The target was a DUF4926 domain-containing protein from Entotheonella.

Target sequence: MMQKKPTCYDVVAVLQDVPDQGVKAGWVGTVVEVLDEDIFLVEFADTQGRTLLLPTLSGKKLLVLDALHAELTPV

Starting nanobody, numbered sequentially along the chain: QVQLQESGGGLVQPGGSLRLSCAASGSPVSKLVMGWYRQPPGKQREWVATITSRGRTYYADSVKGRFAISRDNAKNTVYLQMNDLKPEDTAVYYCNAREGEKSSWGQGTQVTVSS

Backbone model:
């Protein structure tokens, strides 16, 4: 399911595993560079903000979380 | 298909320096996202540094200020300059190339930092 095309600094969720790059569905990361029409460099960090992975991912496997940041009530 | 060959590993004392090389064939490094990863003894492979097709560089926190990734497009080679080496830098270092989502790995070169 494709919604919004990712751009730099978008927060994205991974929609399916990418085992070749060590990435799992459900992970949340940040786009740090747009490399091609549909290829993005995505940063995944630990809870201390340290970068753990910097995979190259297709936009088809990413969901931009702007709609989830649209101030949905937490409770 | 991209093929990668690492070289430049060895034994070095703490505080020393090494430069790793990764010679690529099958595609120009200027069109690839090139990276270095390392696998310490008994641990999982971890990301070290990346240089993108646009020439931007990224580093793991543990190596910032000590390591520098660079490339020479004419030689189709990527380098990792490693300065101020520490025992915790001991690992097999792997070169990685990404063309879109496709990933290619070298066979690795051993770096050992020991007094």
């Amino acid at each position: 399911m494709m919604q919004k095309k990712p751009t730099c600094y978008d927060v994205v969720a991974v929609l399916q595993d990418v085992p070749d790059q060590g990435v799992k569905a459900g992970w949340v990361g940040t786009v740090v560079e747009v490399l091609d029409e549909d290829i993005f460099l995505v940063e995944f960090a630990d809870t201390q903000g340290r970068t753990l992975l910097l995979p190259t991912l297709s936009g088809k496997k990413l969901l931009v979380l702007d709609a989830l940041h649209a101030e949905l009530t937490p409770v | 298909q991209v093929q990668l060959q690492e070289s430049g590993g060895g034994l070095v004392q703490p505080g020393g320096s090494l430069r790793l090389s990764c010679a690529a064939s099958g595609s120009p490094v200027s069109k690839l996202v090139m990276g270095w990863y390392r696998q310490p003894p008994g641990k999982q492979r971890e990301w070290v540094a990346t240089i993108t097709s646009r020439g931007r560089t990224y580093y793991a926190d543990s190596v910032k200020g000590r390591f520098a990734i660079s490339r020479d497009n004419a030689k189709n080679t990527v380098y990792l300059q490693m300065n101020d080496l520490k025992p915790e830098d001991t690992a097999v270092y792997y070169c990685n190339a990404r063309e879109g989502e496709k990933s290619s790995w070298g066979q690795g070169t051993q770096v050992t930092v020991s007094s």

Every structure and every effect on binding described here came from computation, and none from experiment.

## Design 1: T52E

The T52E variant was predicted to bind less strongly than the starting nanobody, our first reference. In CDR2, T52 had hydrogen-bonded to the target's E33 and rested against both E33 and L35. Glutamate kept the L35 contact but gave up the hydrogen bond and brought a negative charge close to E33. That repulsion likely outweighed a new salt bridge from the binder's R56 to E33, and we kept the threonine.

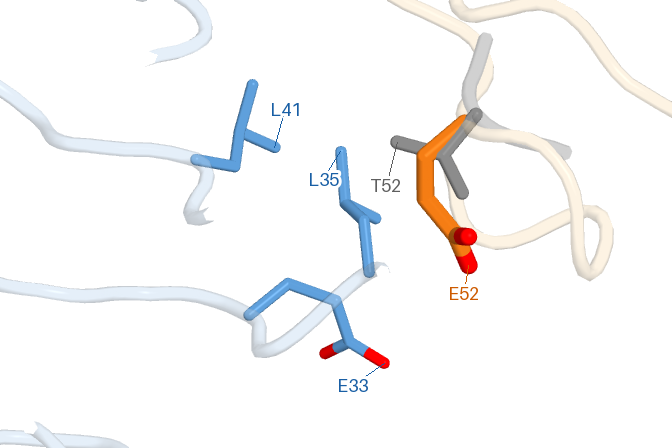
T52E beside target E33, L35 and L41, with the old side chain in gray, the new one in orange and target residues in blue. The close-ups each come from a single predicted structure, whose polar contacts are dashed; the text follows the consensus of the predictions, so the two can differ.

## Design 2: R98M

R98M, in CDR3, left the nanobody a stronger binder in the prediction. Arginine had touched the target's Q21 and T56, with hydrogen bonds to Q21 and the backbone of L54. Methionine gave up those bonds, kept both contacts and added P55, while the binder's V33 slipped away from target L35. A flexible, nonpolar chain apparently suited this spot better than a charged one, which is costly to strip of water. This design became the reference.

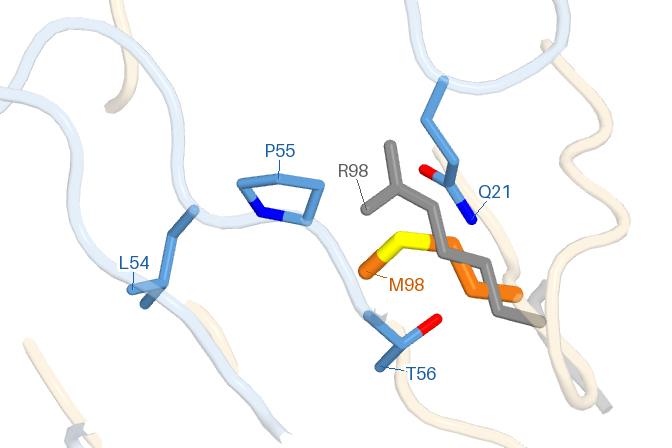
R98M among target Q21, L54, P55 and T56.

## Design 3: V33Y

Binding-wise, the V33Y variant was predicted to be impaired. Valine at this CDR1 position touched the target's T56, and tyrosine reached L35 as well. Elsewhere, the binder's W47 gained a backbone hydrogen bond with target T51, its R56 a salt bridge with E33, and its S103 a contact with Q21. But binder T50 lost target L54, and T52 lost its hydrogen bond and contact with E33. The ring may have been too large to fit without disturbing its neighbours, and the reference stood.

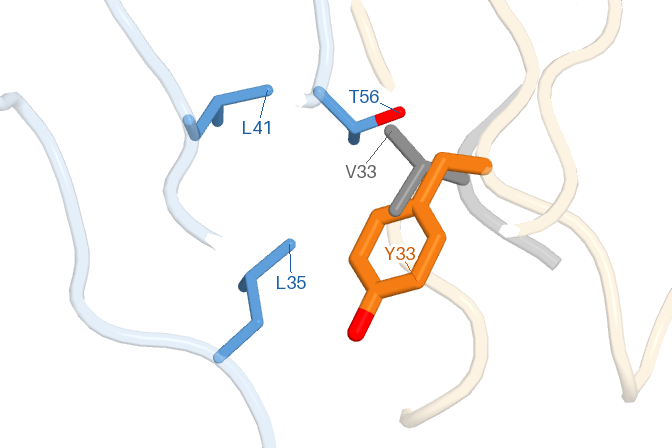
V33Y with target L35, L41 and T56.

## Design 4: S103D

As far as modelled binding went, S103D was strongly detrimental. This CDR3 serine only grazed the target's D20 and Q21, and aspartate did the same, so the contacts did not explain the drop. One possibility was repulsion from D20, since charges act over a distance. Serine stayed.

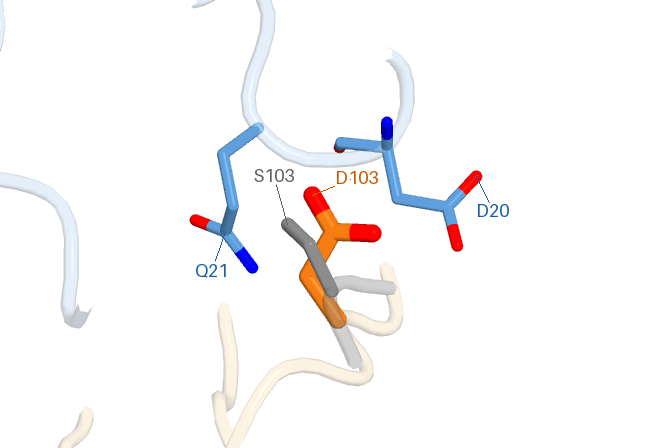
S103D near target D20 and Q21.

## Design 5: Y58W

The Y58W variant was expected to bind much less strongly. In CDR2, Y58 had lain against the target's V32, L41 and L54 while hydrogen-bonding to E33. Tryptophan held on to V32 and L54 but lost L41 and the hydrogen bond. Its larger ring presumably could not place a donor where E33 could use it, and we kept the tyrosine.

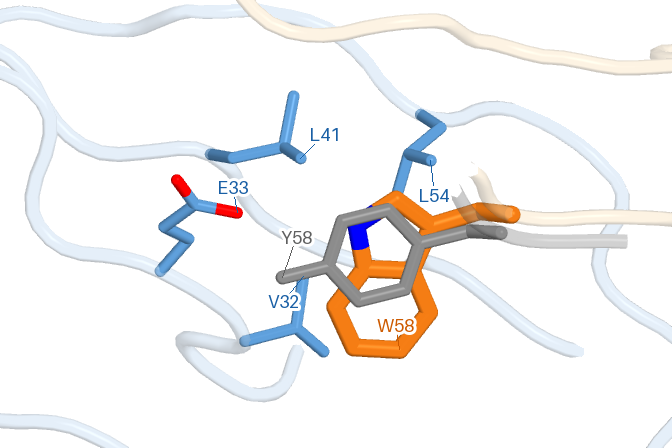
Y58W with target V32, E33, L41 and L54.

## Design 6: V33H

V33H was predicted to leave the nanobody a stronger binder. Histidine kept valine's contact with the target's T56 and added L35. In the binder's framework, Q44 met target L52, E46 formed a salt bridge with target R50, and W47 made a backbone hydrogen bond with T51. Meanwhile binder T50 lost target L54, and T52 lost its hold on E33.

Notice how closely this resembled tyrosine, which made the same local contacts and suffered the same losses. Those losses alone therefore could not explain tyrosine's result. Perhaps the smaller ring fitted more easily and let the framework settle against the target. This design became the reference.

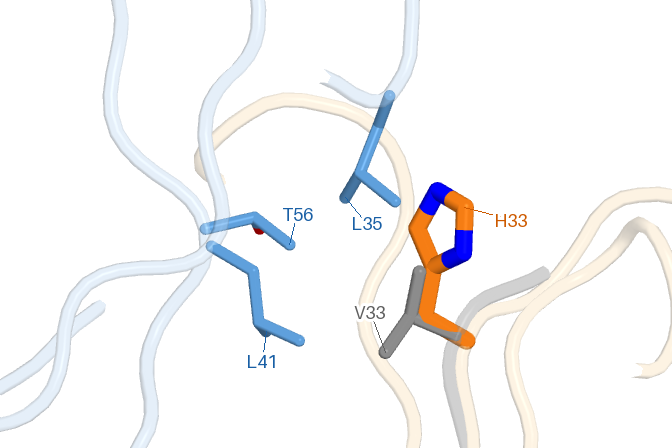
V33H with target L35, L41 and T56.

## Design 7: Y58D

Binding-wise, the Y58D variant was severely impaired in the model. Tyrosine had been touching the target's V32, E33 and L41 and hydrogen-bonding to E33. Aspartate lost all of that and set a like charge beside E33. The binder's R56 gained a salt bridge with E33, but its E46 lost the one with target R50, and its E101 lost L57. As at position 52, an acid facing E33 seemed a poor match, here compounded by the missing ring. The reference was unchanged.

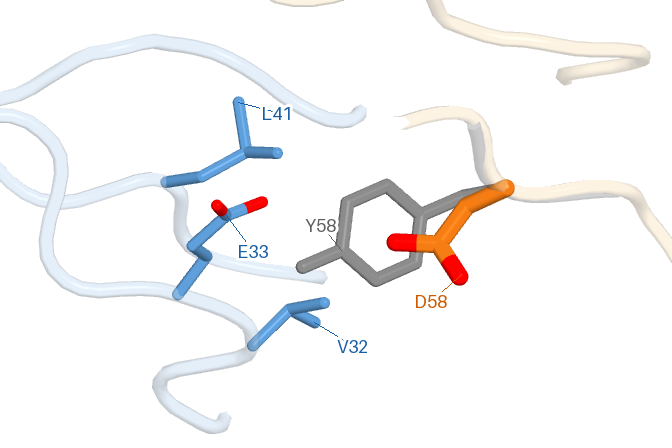
Y58D with target V32, E33 and L41.

## Design 8: H33S and M98P

As far as predicted binding went, H33S with M98P was highly detrimental. H33 had covered the target's L35 and T56, and M98 its Q21, P55 and T56. The variant could not be placed reliably on the target, so we had no new contacts to read. Both side chains shrank, and proline may also have constrained CDR3, but neither mutation could be blamed individually. We kept neither.

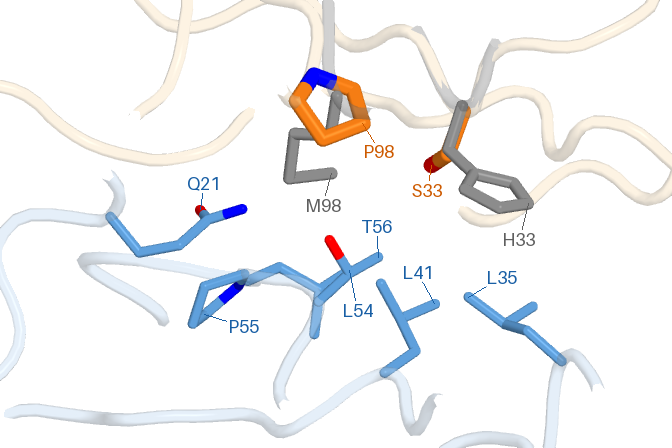
H33S and M98P, laid onto the earlier design's pose, with target Q21, L35, L41, L54, P55 and T56.

## Design 9: M98S and S103A

The variant carrying M98S and S103A was predicted to bind less strongly. Serine at 98 hydrogen-bonded to the target's Q21 and still touched T56, but lacked methionine's packing against Q21 and P55. Alanine at 103 traded serine's Q21 contact for a backbone hydrogen bond to target D20. The new bonds may not have repaid the lost packing, although the two effects could not be separated. Both mutations were dropped.

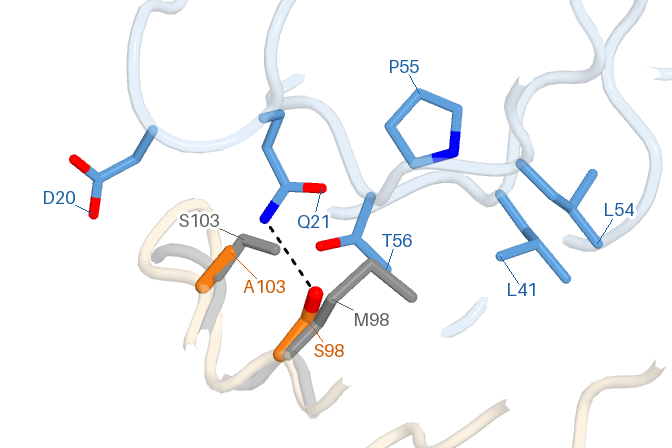
M98S and S103A with target D20, Q21, L41, L54, P55 and T56.

## Design 10: T50F

T50F, in CDR2, left the nanobody a much weaker binder by prediction. Threonine had only brushed the target's L54, whereas phenylalanine reached L41. That might sound attractive, but the binder's Q44 lost target L52 and its E101 lost V18. Losses so far apart suggested that the bulky ring had wedged the surfaces out of register. Threonine stayed.

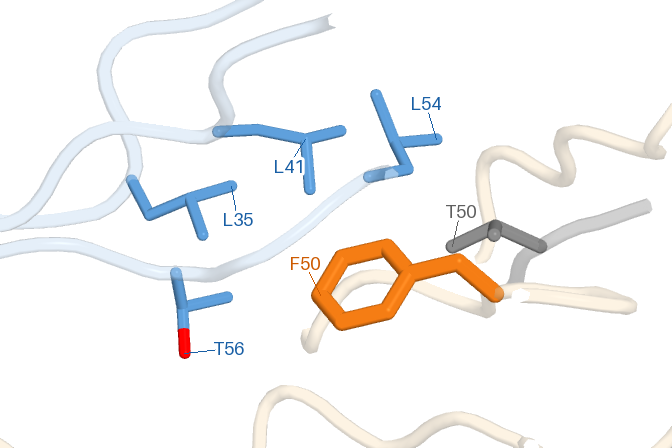
T50F with target L35, L41, L54 and T56.

## Design 11: R56K

Binding-wise, the R56K variant was predicted to be about unchanged. In the reference, this CDR2 arginine made only glancing contact with the target's E33, and lysine formed a salt bridge with it. Such a bridge may earn little if water competes for both charges. We kept the arginine.

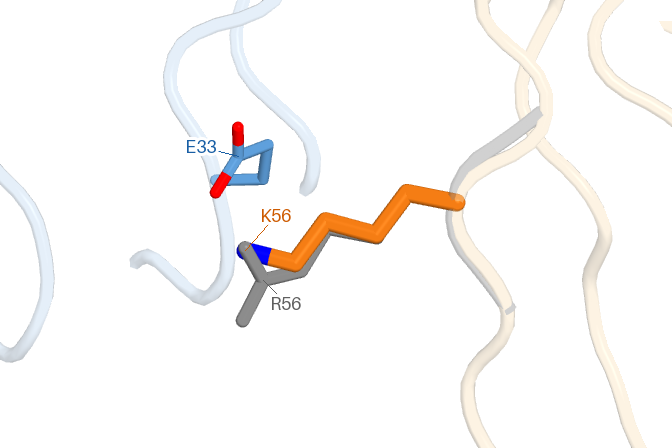
R56K beside target E33.

## Design 12: S103E

As far as computed binding went, S103E was very detrimental. Glutamate kept serine's contact with the target's Q21 and added a hydrogen bond to it, but the whole nanobody shifted. Its H33 left target T56 and hydrogen-bonded to D36. Its framework Y37 gained a hydrogen bond to Q21 while losing L53 and a bond to the backbone of L54. Both acids at 103 had now fared badly, which was consistent with repulsion from the target's D20. The reference stood.

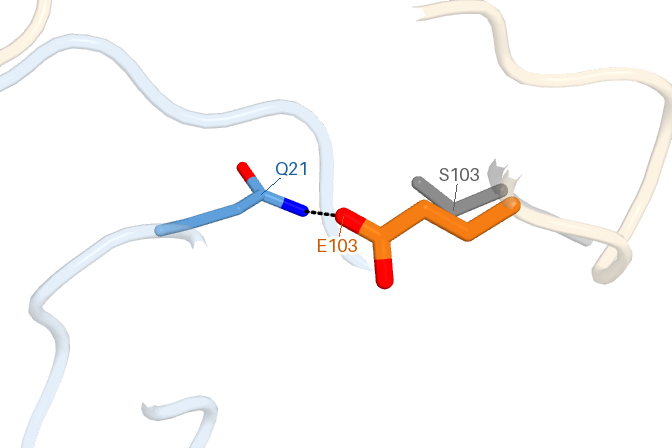
S103E beside target Q21, with the old binder laid onto the new pose.

## Design 13: T52V and Y58H

The variant with T52V and Y58H was expected to bind more strongly. By now T52 touched only the target's L35, and valine kept that contact with a nonpolar side chain of similar size. Histidine at 58 gave up L41 but retained V32, E33 and the hydrogen bond to E33, which both tryptophan and aspartate had lost. The binder's R56 also formed a salt bridge with E33. A better match to leucine and a compact ring with a donor could each have helped, and we could not divide the credit. The pair went into the new reference.

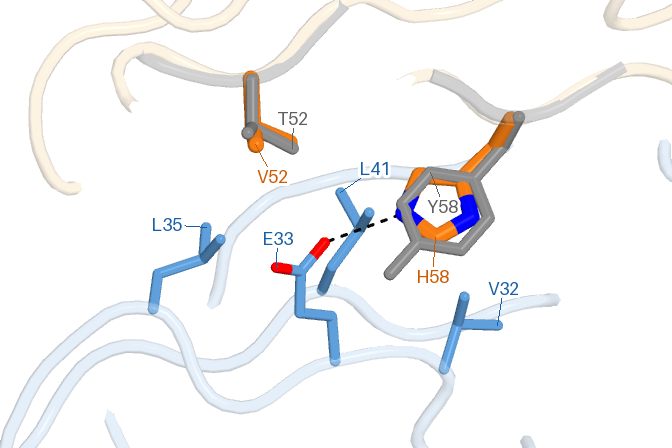
T52V and Y58H with target V32, E33, L35 and L41.

## Design 14: R56N

R56N was expected to leave the nanobody about as good a binder. Asparagine stayed against the target's E33, replacing arginine's salt bridge with a hydrogen bond. Together with the lysine result, this suggested that position 56 accepted various polar partners for E33 and did not need a charge. Arginine remained.

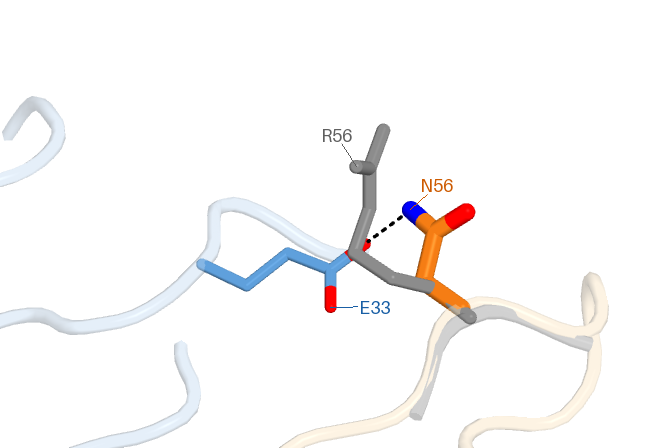
R56N beside target E33.

## Design 15: M98L

Binding-wise, the M98L variant was impaired in the prediction. Leucine kept methionine's contacts with the target's P55 and T56 but missed Q21. The binder's R54 gained a hydrogen bond to the backbone of target L35, while its E101 lost L57, S58 and the bond to the S58 backbone. So being nonpolar was apparently not enough, and methionine's longer, unbranched chain may have let CDR3 sit better. We kept it.

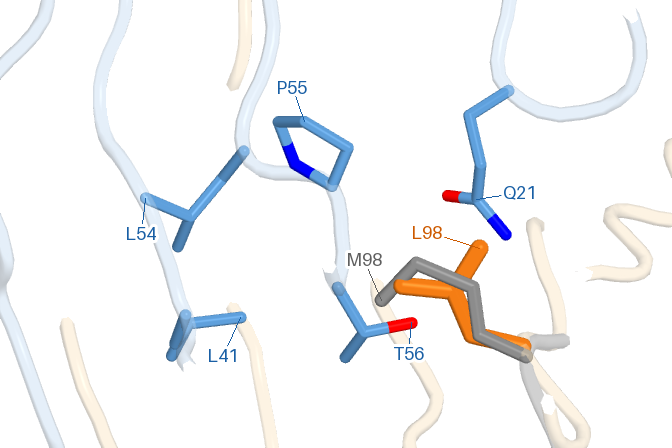
M98L with target Q21, L41, L54, P55 and T56.

## Design 16: H33R and T50S

As far as predicted binding went, H33R with T50S was strongly detrimental. H33 had rested on the target's L35 and T56, while T50 scarcely reached L54. The variant yielded no trustworthy arrangement of the complex. A long, charged arginine may have been unwelcome beside L35, but without contacts, or either mutation alone, that remained a guess. The reference stood.

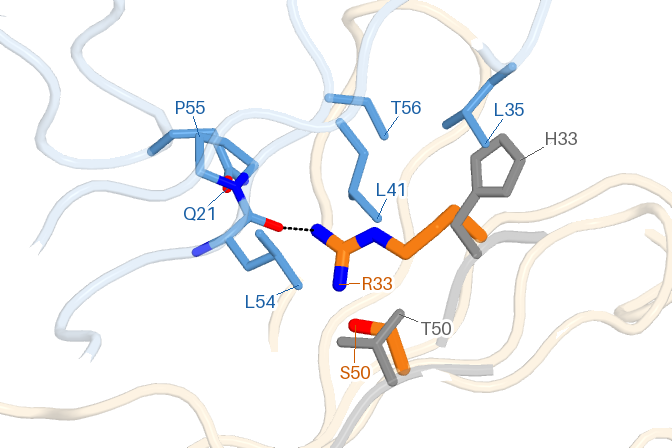
H33R and T50S with target Q21, L35, L41, L54, P55 and T56.

## Design 17: V52I

The V52I variant was predicted to bind about as strongly as the reference. Isoleucine kept valine's contact with the target's L35 and extended to E33. There seemed to be room for the extra carbon but little reward for laying it against an acidic residue. Valine stayed.

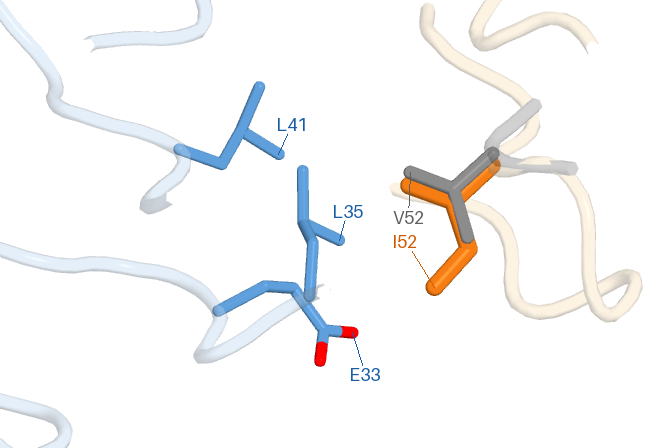
V52I with target E33, L35 and L41.

## What the predictions favored

The best design overall was design 13, carrying V33H, T52V, Y58H and R98M. It was predicted to bind far more strongly than the starting nanobody, and its interface was modelled with confidence.

Final sequence: QVQLQESGGGLVQPGGSLRLSCAASGSPVSKLHMGWYRQPPGKQREWVATIVSRGRTHYADSVKGRFAISRDNAKNTVYLQMNDLKPEDTAVYYCNAMEGEKSSWGQGTQVTVSS

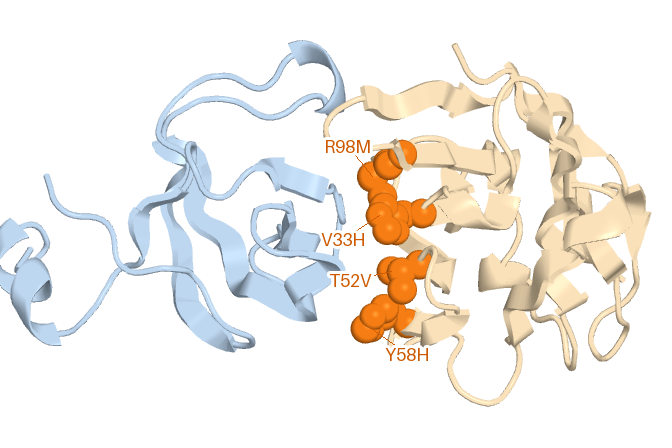
The final complex, with the target in pale blue, the binder in pale orange and the side chains that differ from the start as orange spheres.

So what did this target want? The predictions favored a long, flexible, nonpolar side chain at binder position 98, where methionine spanned target Q21, P55 and T56 and outdid arginine and leucine. At 33 they favored a compact ring over target L35 and T56, with histidine ahead of valine and tyrosine. At 58, the better designs had a ring that covered target V32 and hydrogen-bonded to E33, either tyrosine or histidine. Valine and isoleucine served about equally at 52, against target L35, and position 56 tolerated arginine, lysine or asparagine facing E33.

The rest of the modelled interface relied on residues that were never mutated. In CDR3, G100 hydrogen-bonded through its backbone to target T56, and E101 made a salt bridge with K61 and hydrogen bonds to Q21 and S58. Framework residues Y37, Q44 and W47 lined the target's loop from T51 to L54.

Finally, the predictions argued against acids at binder positions 52 and 58, beside target E33, and at 103, near target D20, where a small, neutral serine served well. They also disfavored oversized rings: tyrosine at 33, phenylalanine at 50 and tryptophan at 58. A new contact often came at the price of others, so each mutation had to be judged across the whole interface.